Biochemist: The binder covers a patch of loops and helices, including the C-terminal end, on a sequence from the response regulator receiver and SARP domain protein of Rhizorhabdus wittichii.

The target is: MSDAVIVVVDDDPRISATLLSALAETGLEARAFADGEGALDYLAGGSETPACIVTDINMPGMSGWEFAKRARLLLPRLGVVYISSECMDDWRLKAVADSHFLPKPFVRDQLLRAIAALI

The starting minibinder is: SEAARVRRELNELKDRKIVIEQEAEERAREELRRETGSADPEEVNERVMQANPPLPPAEQRRLDELRARYLALPREAAA

Backbone model:
């Protein structure tokens, strides 16, 4: 099922590697991108229909807020998990509806439960 | 297949949740126009997020069950 694919967006390759490793242990397929533009090109290309994105908020160029909004326009059913090292006082202003928020640091089970609740 | 059937029903429930969220957005936009004369997108979003309108409880339980079932089923190779 192509829509069991998880898209991970974080400009820190150590975080991306950790996320990919956690997802590989569960058997979920994952695709990693260093920025929102690359991830959007992948989503618009239509080769796979991901079930969920996991995105950092503070990224160079396109923020995780803007990335998630554009991704939901392309794929309305897409699950959205935001990850951040900061307290996000304005998340209600900017987050897409029916999304999950994971502050860093988080453990693998927190990530997997967030994804399971959104696919 | 069973996985495809489960995914189809799961998606139907997600589509219902999307409609509920869209209706909440429309209500928030209307309320803000009445109160302030405009519908600033971030203020609309804040109202929708604060309301966080749920599916009816039985449908939410079914959605949760279908999600768990889907994750437990074997994955088919991509075409």
């Amino acid at each position: 099922m192509s829509d069991a694919v998880i898209v991970v967006v974080d400009d820190d390759p150590r975080i991306s590697a950790t996320l990919l490793s956690a997802l590989a242990e569960t058997g979920l397929e994952a695709r990693a991108f260093a920025d929102g533009e690359g991830a959007l090109d992948y989503l618009a290309g239509g080769s796979e229909t991901p079930a969920c994105i996991v995105t950092d908020i503070n990224m160079p160029g396109m923020s995780g807020w803007e990335f998630a909004k554009r991704a939901r326009l392309l794929l309305p059913r897409l699950g959205v998990v935001y990850i951040s090292s900061e307290c996000m006082d304005d998340w209600r202003l900017k987050a897409v509806a029916d999304s999950h928020f994971l502050p860093k640091p988080f453990v693998r089970d927190q990530l997997l439960r967030a994804i399971a609740a959104l696919i | 297949s069973e996985a495809a059937r489960v995914r189809r029903e799961l998606n139907e429930l997600k589509d219902r949740k999307i409609v509920i969220e869209q209706e909440a957005e429309e209500r928030a936009r209307e309320e803000l126009r009445r109160e302030t004369g405009s519908a600033d997108p971030e203020e609309v979003n804040e109202r929708v997020m604060q309301a966080n309108p749920p599916l009816p409880p039985a449908e939410q339980r079914r959605l949760d069950e279908l999600r768990a079932r889907y994750l437990a089923l074997p994955r088919e190779a991509a075409a």

How do they meet?

Structural biologist: Binder helix 1 lies along target R77, D98 and I119, helix 2 meets target W91 through A95, and helix 3 covers target A116 through I119. All structures and binding outcomes here are predicted rather than measured. Each variant is built on, and compared with, the best design so far, the baseline.

Biochemist: What does E42V do?

Structural biologist: Predicted binding is much weaker. On helix 2, E42 rests against target L93 and forms a salt bridge with target K94. Valine, short and uncharged, keeps neither contact, and binder N45 and M49 also lose some packing.

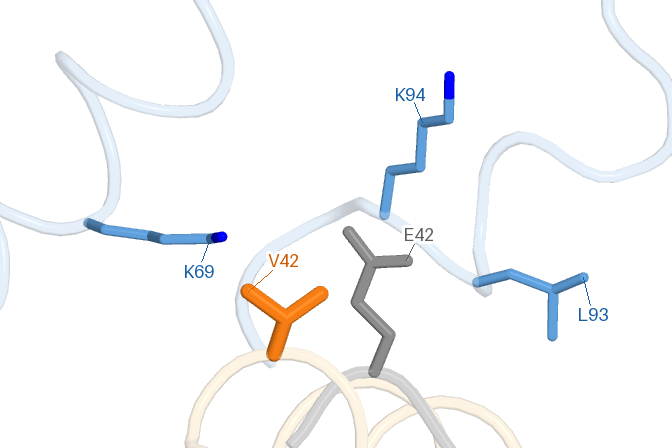
E42V near target K69, L93 and K94, with the old side chain gray, the new one orange and target residues blue. Dashes in these pictures mark polar contacts in a single prediction; only those that persist from model to model count as bonds in the text.

Biochemist: And K17F+M49A?

Structural biologist: The calculation strongly disfavors it and cannot place the binder reliably. Phenylalanine cannot keep K17's salt bridge to target D98, and alanine lacks M49's reach toward target W91 and R92. Either loss could be responsible.

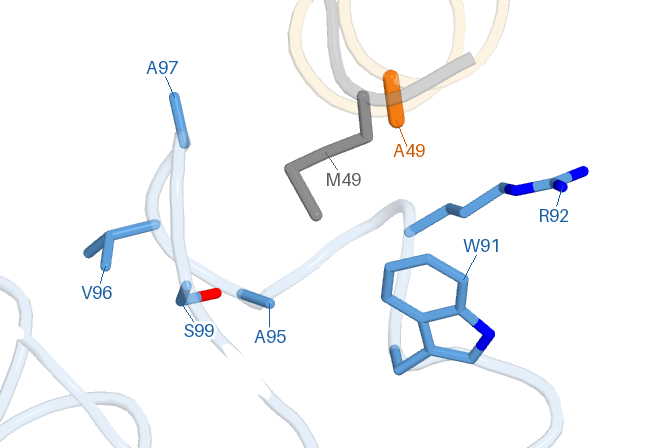
M49A overlaid on the earlier pose, near target W91 and R92.

Biochemist: What about E21L?

Structural biologist: Predicted binding is stronger, and E21L joins the baseline. On helix 1, E21 holds a negative charge close to target D98. Leucine removes that likely repulsion and settles against target A97, apparently outweighing the loss of binder K17's salt bridge.

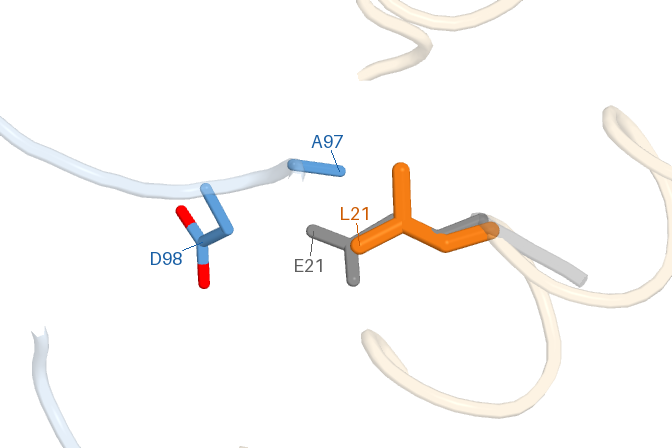
E21L beside target A97 and D98.

Biochemist: How does K14R+K17E fare?

Structural biologist: It is heavily disfavored, with no dependable binding geometry. K14, on helix 1, hydrogen-bonds to the backbone of target R77 and L118. Arginine keeps its charge, while K17E puts an acid beside target D98. Repulsion is plausible, but the edits aren't separated.

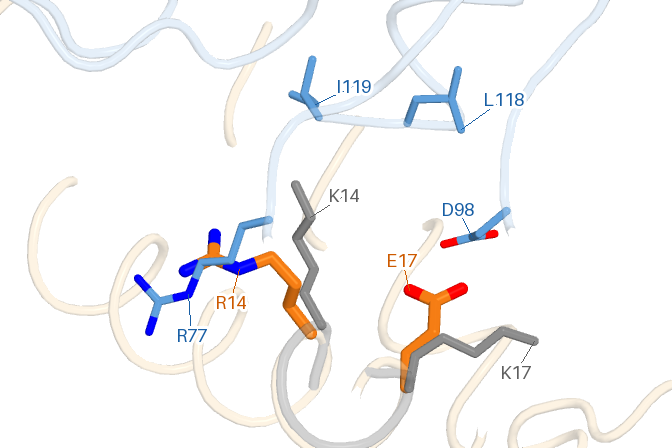
K14R+K17E overlaid on the earlier pose, with target R77, D98, L118 and I119.

Biochemist: And I18N+N45F?

Structural biologist: Modelled binding is far weaker. I18N trades packing against target P76 and R77 for a hydrogen bond to that proline's backbone. N45F gives up hydrogen bonds to the backbone of target R92, L93 and A95, leaning instead on target K69 and V96. Binder E42 loses its contacts too, suggesting that helix 2 is unseated.

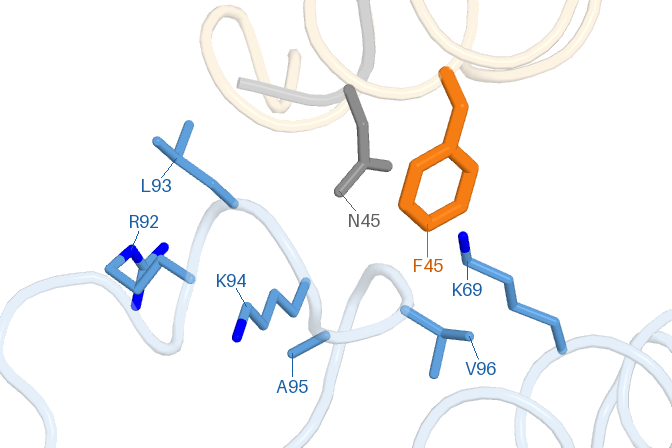
N45F among target K69, R92, L93, A95 and V96.

Biochemist: What happens with N45R+E46L?

Structural biologist: The calculation disfavors it. Arginine still bonds to the backbone of target L93 and A95, but not R92. Leucine keeps E46's contact with target L93 while also losing R92. The salt bridges from binder E42 to target K94 and binder R7 to target D3 disappear as well.

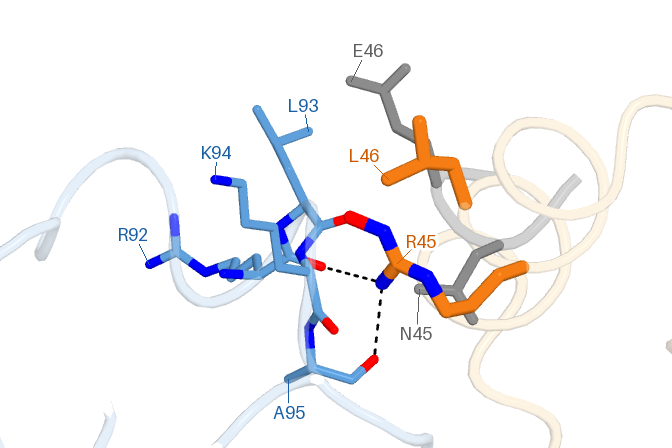
N45R+E46L beside target R92 through A95.

Biochemist: And E42I?

Structural biologist: Predicted binding weakens. Isoleucine only grazes target L93 and cannot pair with target K94. Together with the valine result, this suggests that a branched hydrophobic side chain cannot replace glutamate's reach and charge.

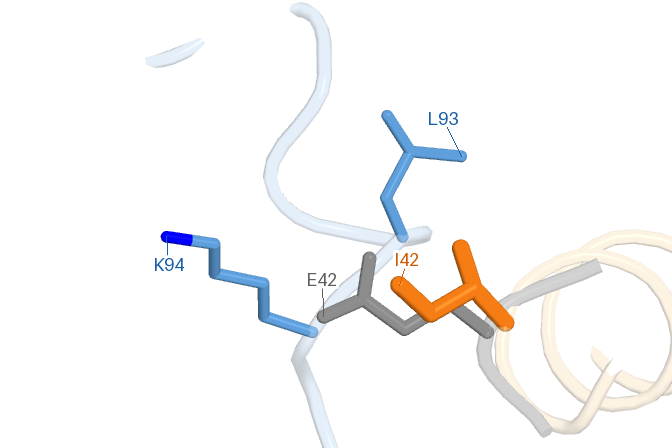
E42I with target L93 and K94.

Biochemist: What does L10W do?

Structural biologist: It is strongly disfavored, leaving the binder's placement uncertain. L10, on helix 1, lightly touches target I119, and there may be no room for tryptophan's large ring.

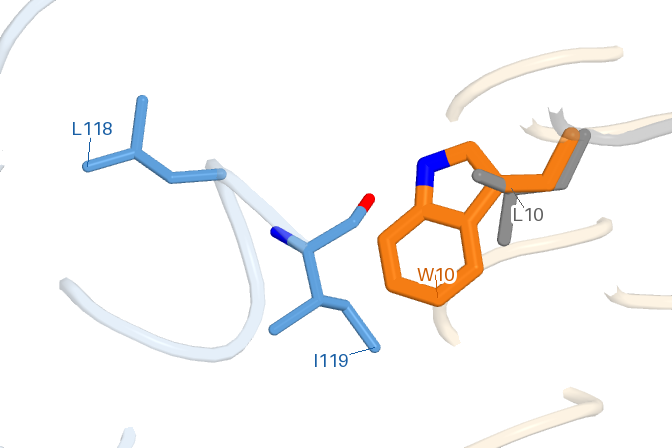
L10W overlaid on the earlier pose, near target L118 and I119.

Biochemist: How about K14E+L71E?

Structural biologist: Computed binding is much weaker, and no reliable complex emerges. Glutamate cannot donate K14's hydrogen bonds to the target backbone, and on helix 3 it puts a charge where L71 meets nonpolar target A116 and I119. Both edits could hurt.

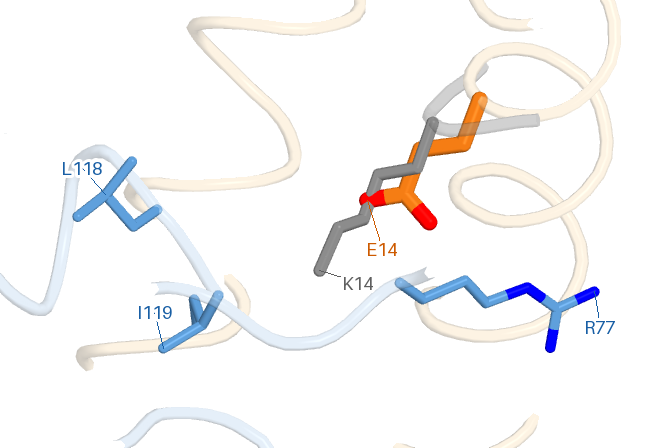
K14E overlaid on the earlier pose, with target R77, L118 and I119.

Biochemist: And K14R+M49Y?

Structural biologist: That pair is heavily disfavored. Arginine retains lysine's contacts. Tyrosine stays against target W91 and R92, hydrogen-bonding to the latter, but loses target A97. Binder N45 loses its bond to target R92, and binder K17 and R75 lose packing. These shifts don't clearly explain so large a drop.

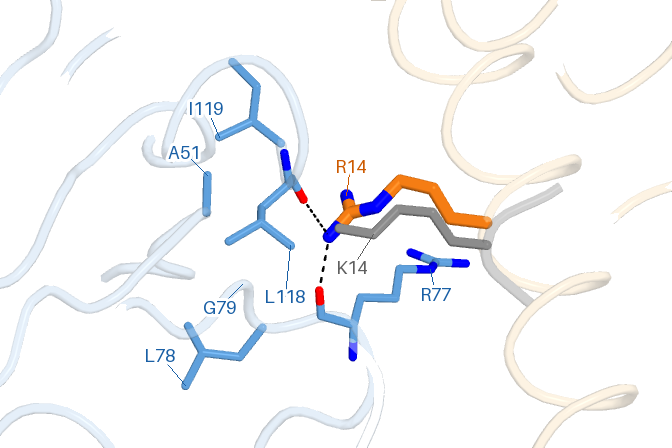
K14R among target R77, L118 and I119.

Biochemist: What about D15I+I18L?

Structural biologist: Predicted binding is far weaker, without a trustworthy arrangement of the chains. D15I removes helix 1's salt bridge to target R77, and I18L reshapes the side chain lying against target P76 and R77. Charge, shape or both may matter.

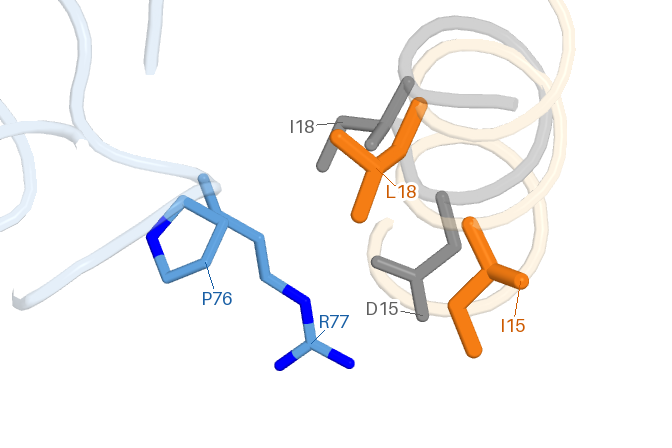
D15I+I18L overlaid on the earlier pose, beside target P76 and R77.

Biochemist: And R75Y?

Structural biologist: The calculation strongly disfavors it and finds no convincing fit. In the baseline, R75 on helix 3 lies against target G27. A rigid ring may suit that loop poorly, though this small contact hardly explains the result.

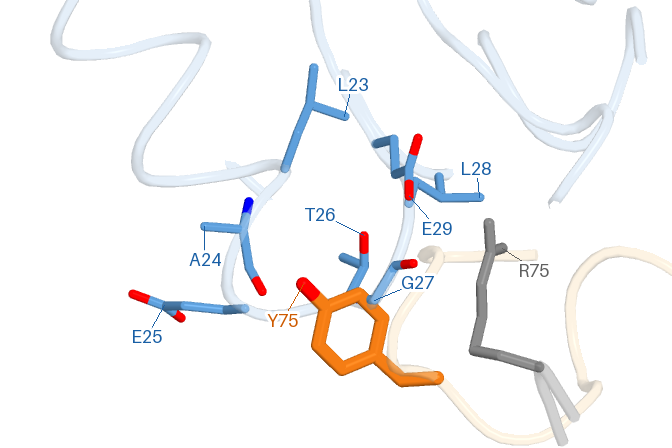
R75Y overlaid on the earlier pose, near target L23 through E29.

Biochemist: How does D15E+N45H fare?

Structural biologist: Modelled binding is weaker. Glutamate preserves the salt bridge to target R77. Histidine touches target V96 but, of asparagine's backbone bonds, keeps only that to target A95. Binder E42 again loses its contacts, so disruption at helix 2 is a plausible cause, though neither edit is isolated.

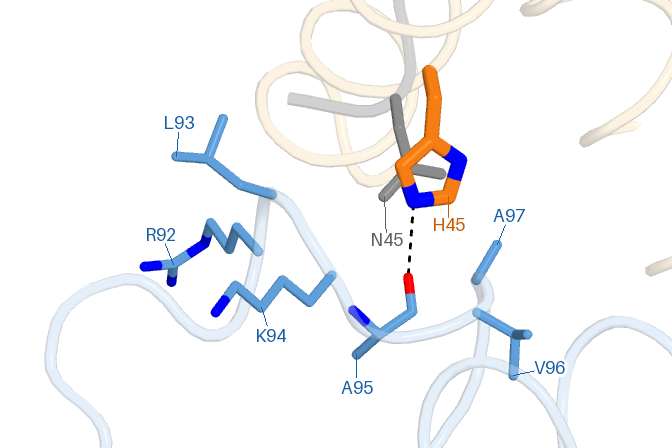
N45H beside target R92 through A97.

Biochemist: What does K17L do?

Structural biologist: It is strongly disfavored, and the binder's position becomes unclear. Baseline K17 touches target D98 without a salt bridge. Its positive charge may still help beside that acid, something leucine cannot offer.

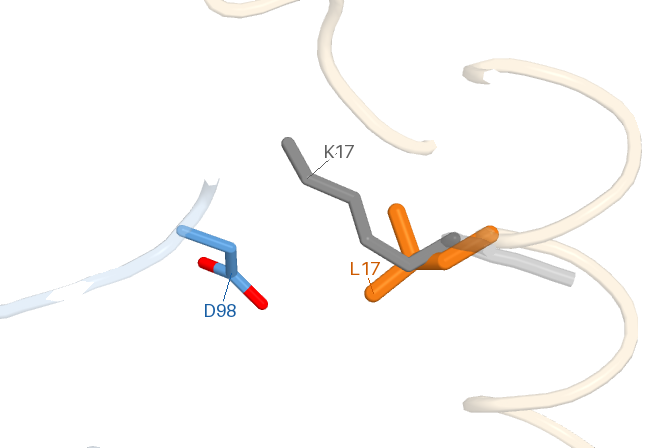
K17L overlaid on the earlier pose, next to target D98.

Biochemist: And A58E+P74A?

Structural biologist: The calculation favors it, so both edits enter the baseline. Both lie on helix 3, where neither original residue steadily contacts the target. E58 doesn't either, but A74 brushes target S2, T26, G27 and L28. Binder Y70 gains a hydrogen bond to the backbone of target A4, and binder L71 reaches target L28, although binder R7's salt bridge and R75's packing are lost. Removing proline may let the helix settle closer, but the credit belongs to the pair.

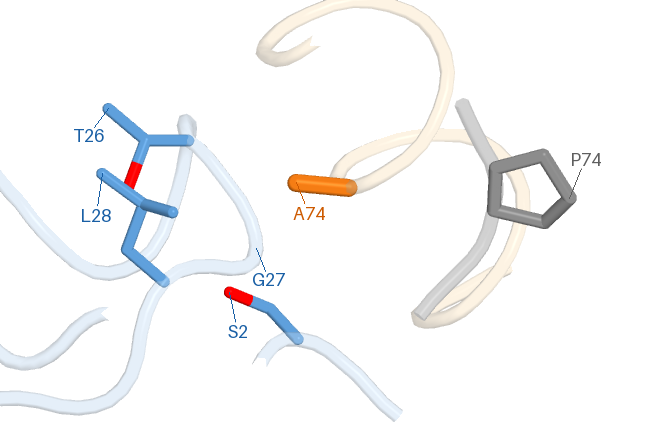
P74A near target S2, T26, G27 and L28, with the old binder overlaid on the new pose.

Biochemist: What about K14E+E42I?

Structural biologist: Predicted binding is much weaker, with no reliable placement. The pair removes both the lysine that bonds to the target backbone and the acid that pairs with target K94. E42I is already disfavored alone on the earlier baseline, and K14E probably adds to the cost.

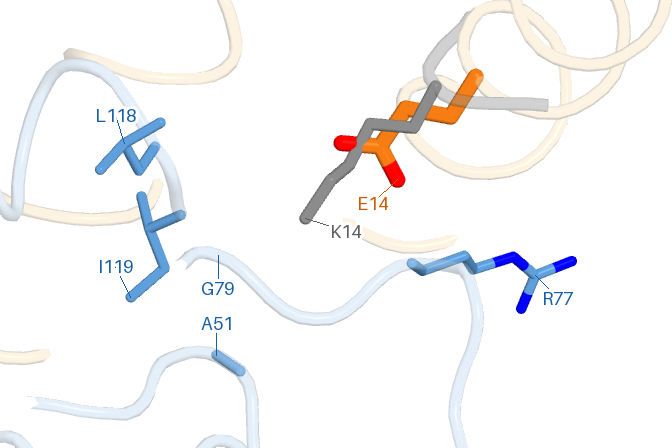
K14E overlaid on the earlier pose, among target R77, G79, L118 and I119.

Biochemist: And N45Y?

Structural biologist: It is heavily disfavored. Tyrosine keeps only the backbone bond to target A95, while binder E42 and L21 lose their contacts. As with the other replacements here, a larger side chain seems unable to reproduce asparagine's close fit.

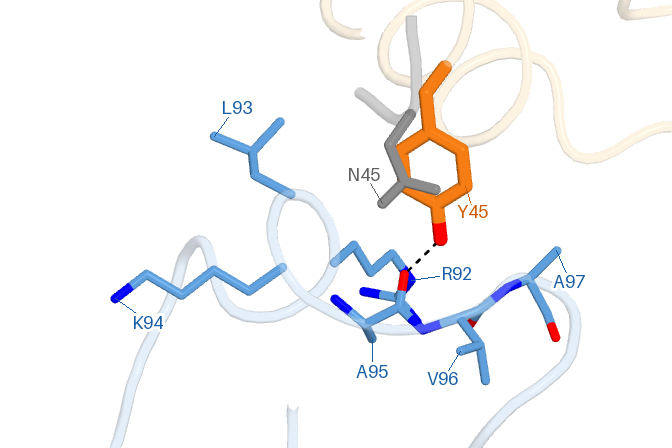
N45Y with target R92 through A97.

Biochemist: How does R7N+A74G fare?

Structural biologist: Computed binding is weaker. On helix 1, asparagine loses R7's light contacts, including target D3 and I119. Glycine gives up A74's contacts and merely skims target M1. Binder K14 and Y70 also lose hydrogen bonds, to target L118 and D3 respectively, so these edge positions may help seat their neighbors.

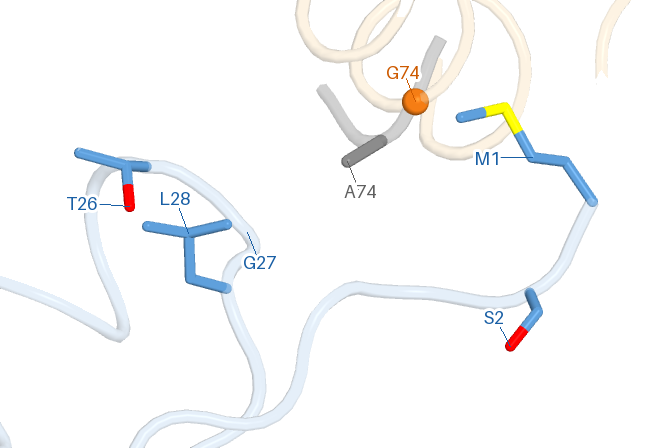
A74G near target M1, S2, T26, G27 and L28.

Biochemist: Which design comes out best overall?

Structural biologist: The one carrying E21L+A58E+P74A, with a confidently modelled interface and much stronger predicted binding than the start.

Its sequence is: SEAARVRRELNELKDRKIVILQEAEERAREELRRETGSADPEEVNERVMQANPPLPPEEQRRLDELRARYLALAREAAA

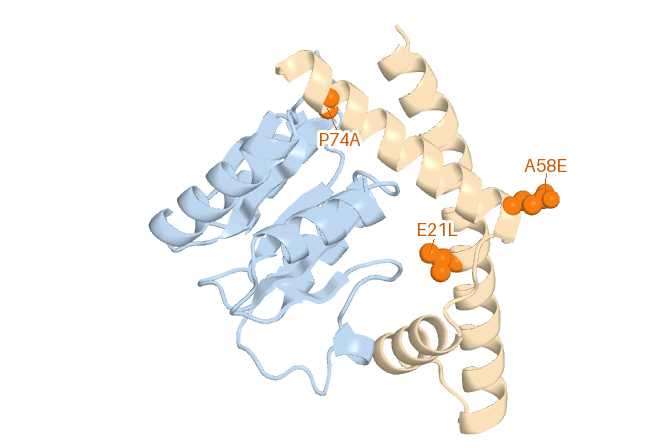
The final complex, target pale blue and binder pale orange, with the E21L, A58E and P74A side chains as orange spheres.

Biochemist: So what does this target want from a binder?

Structural biologist: The predictions favor hydrogen-bond donors facing its exposed backbone: binder K14 toward target R77 and L118, a compact N45 toward target R92, L93 and A95, and R67, never edited here, toward target A117 and I119. They favor complementary charges, with binder acids at 15 and 42 facing target R77 and K94, and lysine at 17 near target D98. Nonpolar binder L10, I18, L21, M49 and L71 supply the packing, and alanine is favored over proline at 74, at least alongside A58E. They disfavor acids near target D98, bulkier residues at binder 10 and 45, tyrosine at 75, and hydrophobic replacements at 17 and 42. The preferences at 14, 15, 18, 49 and 71 are less certain, because those positions change only in paired edits.